Biochemist: The target is the sulfur carrier protein CysO: MAKVRLAPVLRSFAGGSKIVNAQGDTLGALLTNLYQSYPSLKEQIQPEQELSRFVNVYVDDQDVRYLQGLETPVSESATVTLLPAMAGGR

The starting nanobody, numbered sequentially along its chain like the target, is: EVQLVESGGGLVQPGRSLTLSCAASGFTITTHAMGWYRQAPGKQRELVAAIADELILYADSVKGRFTISRDNAKNSIYLQMNSLRPEDTALYYCAALPATDDDRDYWGQGTQVTVSS

The two are predicted to dock like this:
């Protein structure tokens, strides 16, 4: 299972966990699996079919917007990171 | 030095409203996820509302009743709490949260809200 790291502000939607596990060969499948355990998180990250533009998603420290988006491959050793999108932030 | 100073708490009757304020100093609030958290006695601290750039988050229990807002000129965030219920009774904290655990978070000392007949 891949690890999903949550920004501090998102943890309340995953029972307070910093890191949770999820299964899926692509980001989209992995997120669908994640939402089975944490439905409230879906409303924050992916309220519709596409990812919220107010949330950044990284696979192994690479922003998926510059990869294949929801089709980005995710290995069992990968770390997926969910962060709020921040203007001017690094 | 970073400081977060909450104000606006008090004792109110059910169904009434309060506005909480949090004044930040030592940083610019637009560089952080800013949030309101609450903790009732014997319970875990829980998120109430947060704002990070255009992302706005609410706990399910407060959606439609509470509104978070930001005033960048005053370097402050606010929580408008309408239709207050006894279960909203808690110590309310202002927080500045980092994007990841690599940086520290900052917390105020809290302001008490008590909703009772």

Structural biologist: Every structure and effect on binding here is a prediction, with no measurement behind it.

Biochemist: What happens with E54V in the binder's CDR2?

Structural biologist: E54 rests against the target's F54. The swap is computed to be unfavorable, so the starting design remains the baseline, our best so far. The valine candidate has no reliable binding pose; perhaps a short, branched, nonpolar side chain suits this loop position poorly.

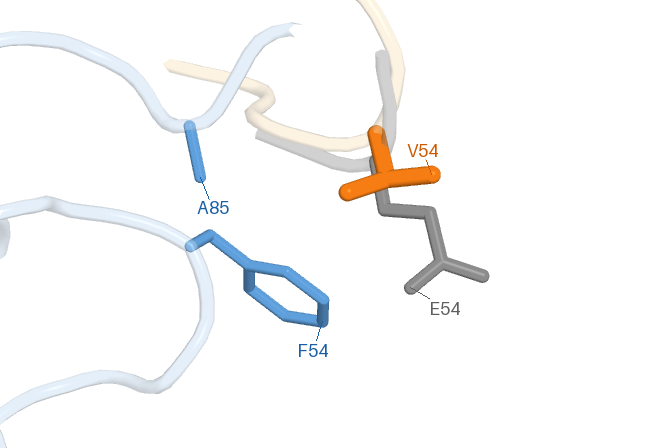
E54V beside target F54 and A85, with the old side chain gray, the new one orange and target residues blue. In every panel, a dashed line is a polar contact in that particular model; only those that persist from model to model count as bonds in the text.

Biochemist: And T30E, in CDR1?

Structural biologist: T30 only grazes the target's M86. This candidate is computed to be strongly unfavorable, and its placement on the target is uncertain. So faint a contact doesn't explain so large a loss.

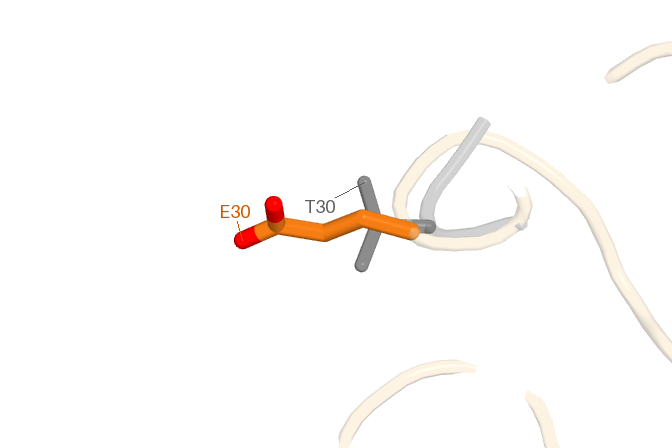
T30E, laid onto the baseline's pose.

Biochemist: What about L57N, in CDR2?

Structural biologist: L57 nestles among the target's helical residues V9, L10, F13 and Q44. Asparagine is computed to be highly unfavorable, with no dependable pose. A polar amide is probably a poor partner for this largely hydrophobic patch.

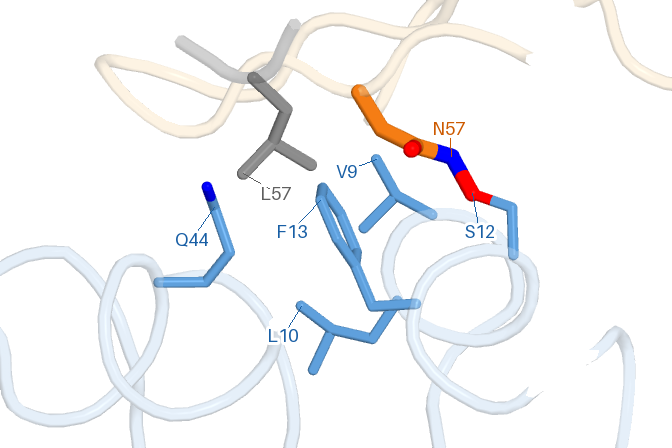
L57N with target V9, L10, S12, F13 and Q44.

Biochemist: Suppose D53N in CDR2 comes together with A99K in CDR3?

Structural biologist: D53 lies against the target's A87 and hydrogen-bonds to its backbone, while A99 brushes target A7, P8 and L83. The pair is computed to be favorable and becomes the baseline. N53 bonds to the backbone of target A85 and contacts A85, M86 and A87. K99 keeps alanine's light contacts and just reaches M86, while the binder's L97 loses its contact with target V9. Broader contact with the target's tail may help, but neither swap can be credited alone.

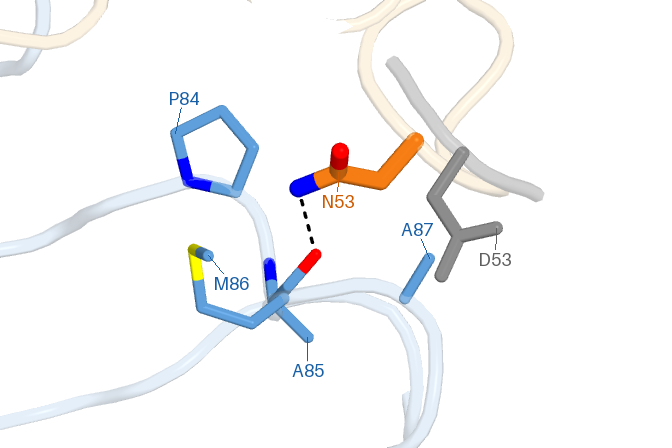
D53N with target P84, A85, M86 and A87.

Biochemist: On that baseline, how does E54L fare?

Structural biologist: The CDR2 glutamate still leans on the target's F54. Leucine is computed to be unfavorable, although it keeps that contact and adds target G88. Since valine also loses ground, I infer that this position prefers a polar or charged group, perhaps because it stays partly exposed to water.

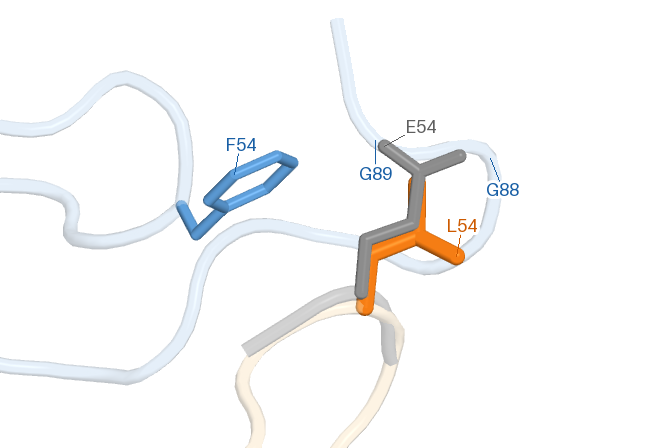
E54L with target F54, G88 and G89.

Biochemist: What does A50I do in CDR2?

Structural biologist: A50 makes only glancing contact with the target's V9. The swap is computed to be very unfavorable, leaving no trustworthy pose. A light contact need not mean spare room, and isoleucine may crowd V9 or the binder's own neighboring residues.

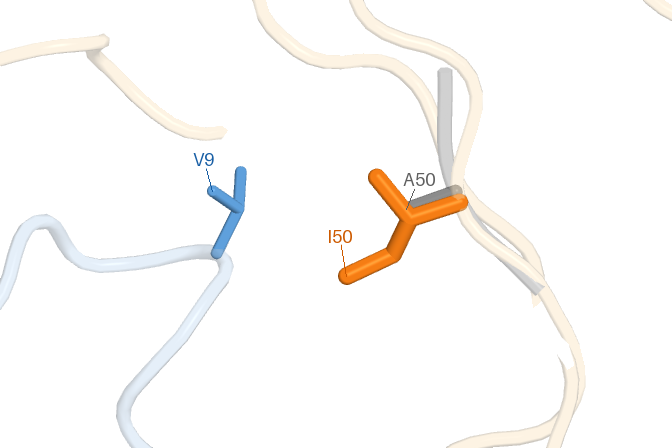
A50I with target V9.

Biochemist: And L55F, in the same loop?

Structural biologist: L55 fits against the target's F54, V55 and P84. Phenylalanine here is computed to be strongly unfavorable, and the complex can't be placed with confidence. The side chain is still hydrophobic, so the likelier problem is the size and flat shape of its ring.

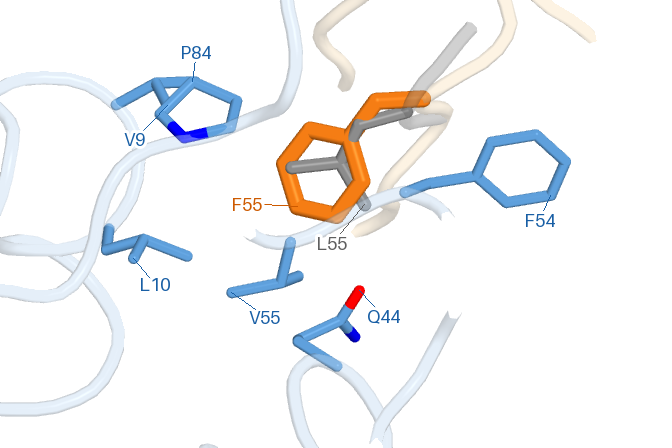
L55F with target V9, L10, Q44, F54, V55 and P84.

Biochemist: How about a smaller side chain there, L55V?

Structural biologist: Again the swap replaces the leucine touching target F54, V55 and P84. It too is computed to be highly unfavorable, with no clear pose. Valine may be too short to span those residues. With both a larger and a smaller replacement faring badly, shape seems to matter as well as hydrophobicity.

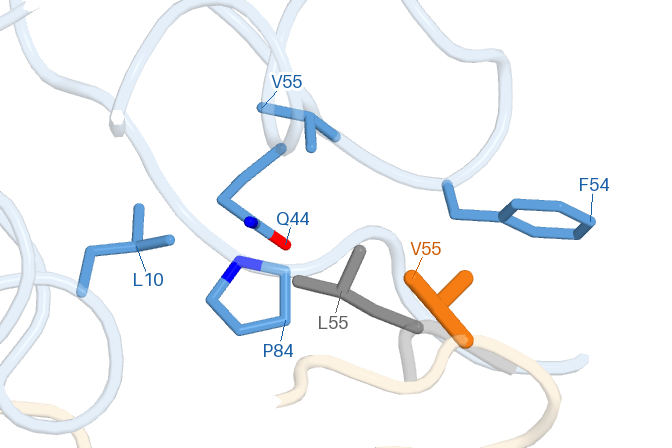
L55V, laid onto the baseline's pose, with target L10, Q44, F54, V55 and P84.

Biochemist: What about L97V, in CDR3?

Structural biologist: In this baseline L97 sits against P8, in a target helix. The candidate is computed to be unfavorable by a wide margin, and no reliable arrangement emerges. The shorter valine plausibly can't reach the proline ring.

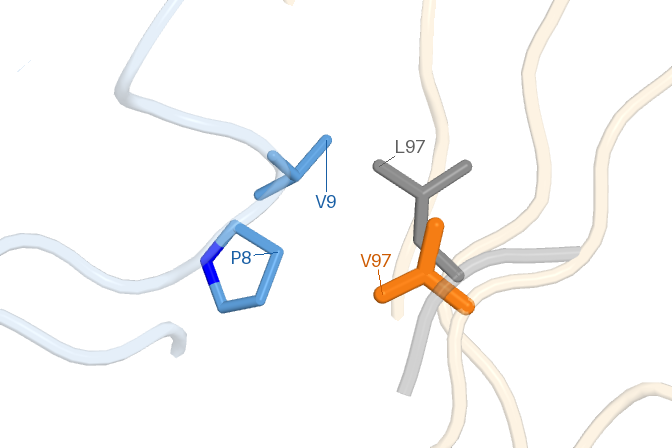
L97V, laid onto the baseline's pose, with target P8 and V9.

Biochemist: Back in CDR2, what comes of L57T?

Structural biologist: L57 still contacts target V9, L10, F13 and Q44. Threonine is computed to be very unfavorable, without a convincing pose. Like asparagine, it is smaller and more polar than leucine, so it probably covers the hydrophobic patch poorly.

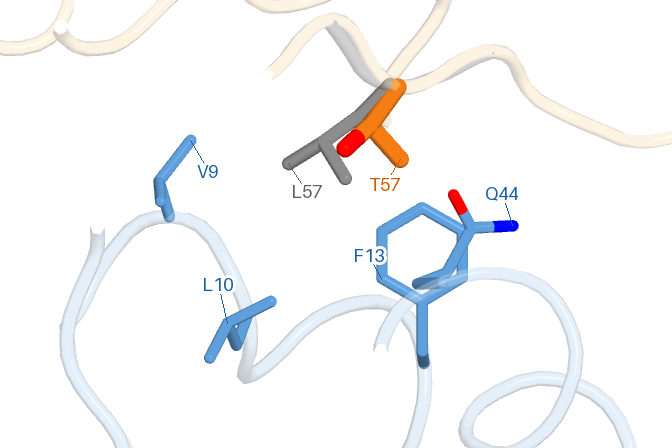
L57T, laid onto the baseline's pose, with target V9, L10, F13 and Q44.

Biochemist: And A52L, also in CDR2?

Structural biologist: The methyl group of A52 meets the target's P84. This swap is computed to be strongly unfavorable, and the pose is uncertain. Alanine may already fill the available space, so that leucine would push the two surfaces apart.

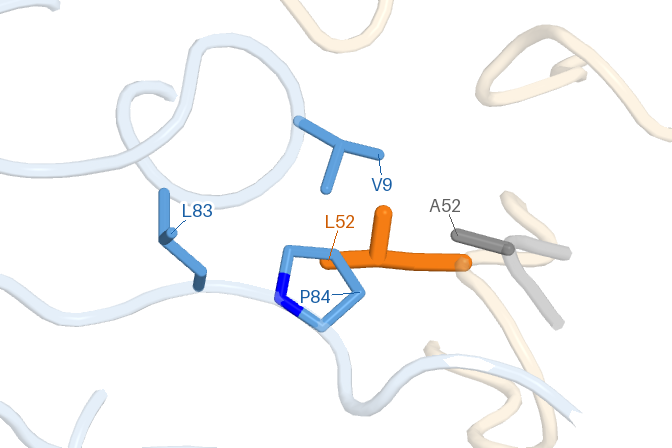
A52L, laid onto the baseline's pose, with target V9, L83 and P84.

Biochemist: How does H32Y in CDR1 turn out?

Structural biologist: H32 has no consistent contact with the target. Tyrosine is computed to be favorable, and it joins N53 and K99 in the baseline. Y32 lightly touches target M86, and the binder's L97 regains its contact with target V9. The direct contact is so light that the benefit may be indirect, with the larger ring helping to position the neighboring loops.

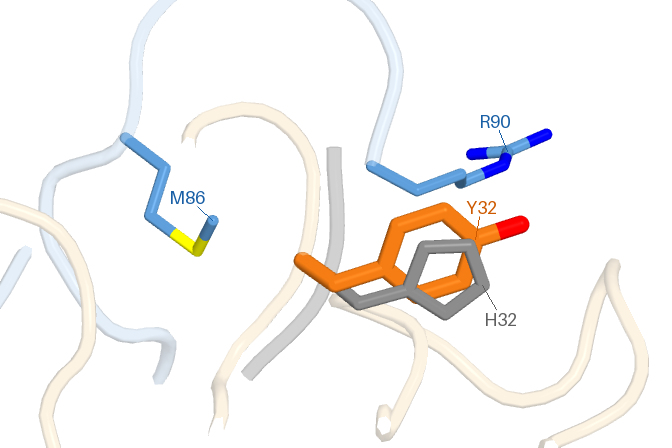
H32Y with target M86 and R90.

Biochemist: What if CDR2 position 53 changes again, with N53G?

Structural biologist: At this stage N53 hydrogen-bonds to the backbone of target A85 and rests on M86. The candidate is computed to be favorable, so glycine is carried forward. G53 only skims A85 and M86, and those reduced contacts don't account for the gain. Glycine allows backbone angles that other residues resist, which might let the loop settle more comfortably.

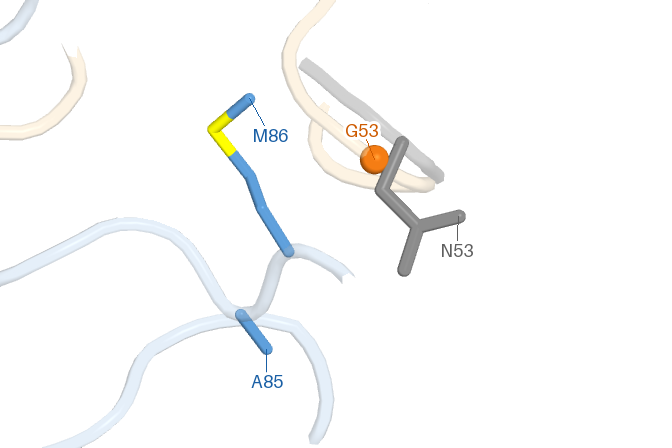
N53G with target A85 and M86.

Biochemist: What about L57I in CDR2 combined with K99L in CDR3?

Structural biologist: L57 contacts target V9, L10, F13 and Q44. K99 by now lies along target L83, P84 and M86, and hydrogen-bonds to the backbones of M86 and G88. Together the swaps are computed to be highly unfavorable, and neither is kept. I57 retains only V9 and F13, L99 retains P84 and M86 without the hydrogen bonds, and the binder's T100 loses target L83. Isoleucine branches closer to the backbone than leucine and may fit the patch less well, but either swap could contribute to the loss.

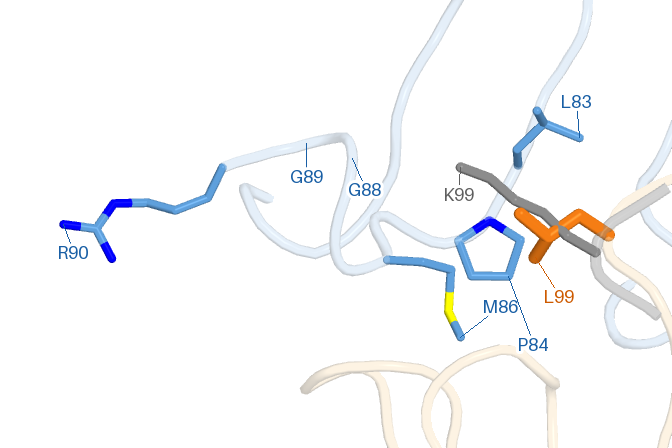
K99L with target L83, P84, M86, G88, G89 and R90.

Biochemist: And K99V with D103G, both in CDR3?

Structural biologist: K99 has those same contacts with the target's tail, whereas D103 makes no lasting contact with the target. This pair is computed to be roughly neutral, so the baseline stands. V99 touches target P84 and M86 but gives up L83 and the hydrogen bonds, and G103 stays out of the interface. Lysine's bonds may therefore be dispensable, unless D103G offsets their loss. That casts suspicion on L57I in the previous candidate, without isolating it.

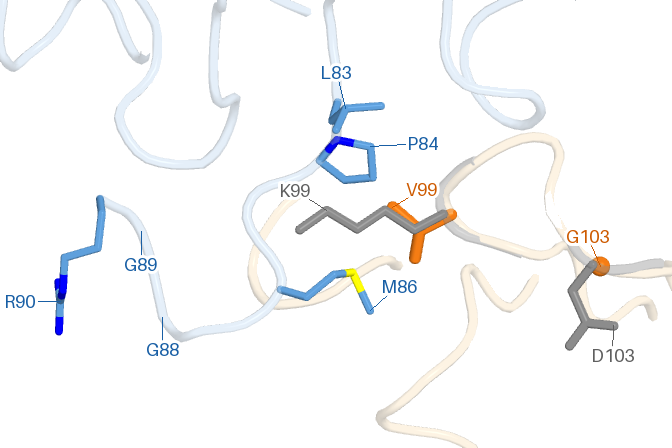
K99V and D103G with target L83, P84, M86, G88, G89 and R90.

Biochemist: What does I56L do in CDR2?

Structural biologist: I56 just grazes the target's Q44. The swap is computed to make little difference, and the baseline keeps isoleucine. L56 grazes Q44 in the same way, which suggests that this side chain is peripheral despite sitting between two sensitive leucines.

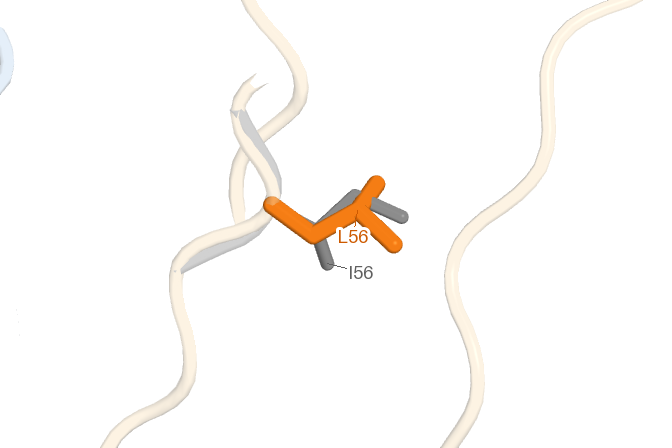
I56L in the binder's CDR2.

Biochemist: Which candidate ranks highest overall?

Structural biologist: The one carrying H32Y, D53G and A99K relative to the start, with position 53 changed by way of asparagine. It is computed to be far more favorable than the starting design, and its interface is predicted with confidence. Its sequence is: EVQLVESGGGLVQPGRSLTLSCAASGFTITTYAMGWYRQAPGKQRELVAAIAGELILYADSVKGRFTISRDNAKNSIYLQMNSLRPEDTALYYCAALPKTDDDRDYWGQGTQVTVSS

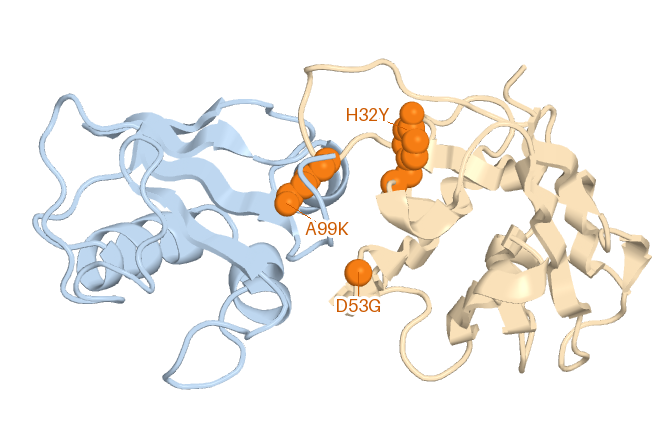
The whole final complex, with the target pale blue, the binder pale orange and the side chains that differ from the start as orange spheres.

Biochemist: So what does this target want from a binder?

Structural biologist: The predictions favor closely fitted hydrophobic side chains, above all three binder leucines. L57 covers target V9, L10, F13 and Q44, L55 meets target F54, V55 and P84, and L97 rests on target P8 and V9. Around them, the binder's A33 touches target V9 and its framework L47 touches target S12 and F13, though neither is varied here. Alanine is preferred over the bulkier residues tried at binder positions 50 and 52.

Toward the target's tail, the predictions favor tyrosine at binder position 32 and glycine at 53. Lysine at 99 offers both packing and backbone hydrogen bonds, although its own contribution is never isolated. The binder's T100 contacts target L83, and its D101 forms salt bridges with target R11 and K18, which suggests keeping an acidic residue there.

The changes to avoid, by these predictions, are shortening any of the three leucines, putting a polar residue at 57 or phenylalanine at 55, adding bulk at 50 or 52, trading E54 for an aliphatic residue, and placing glutamate at 30.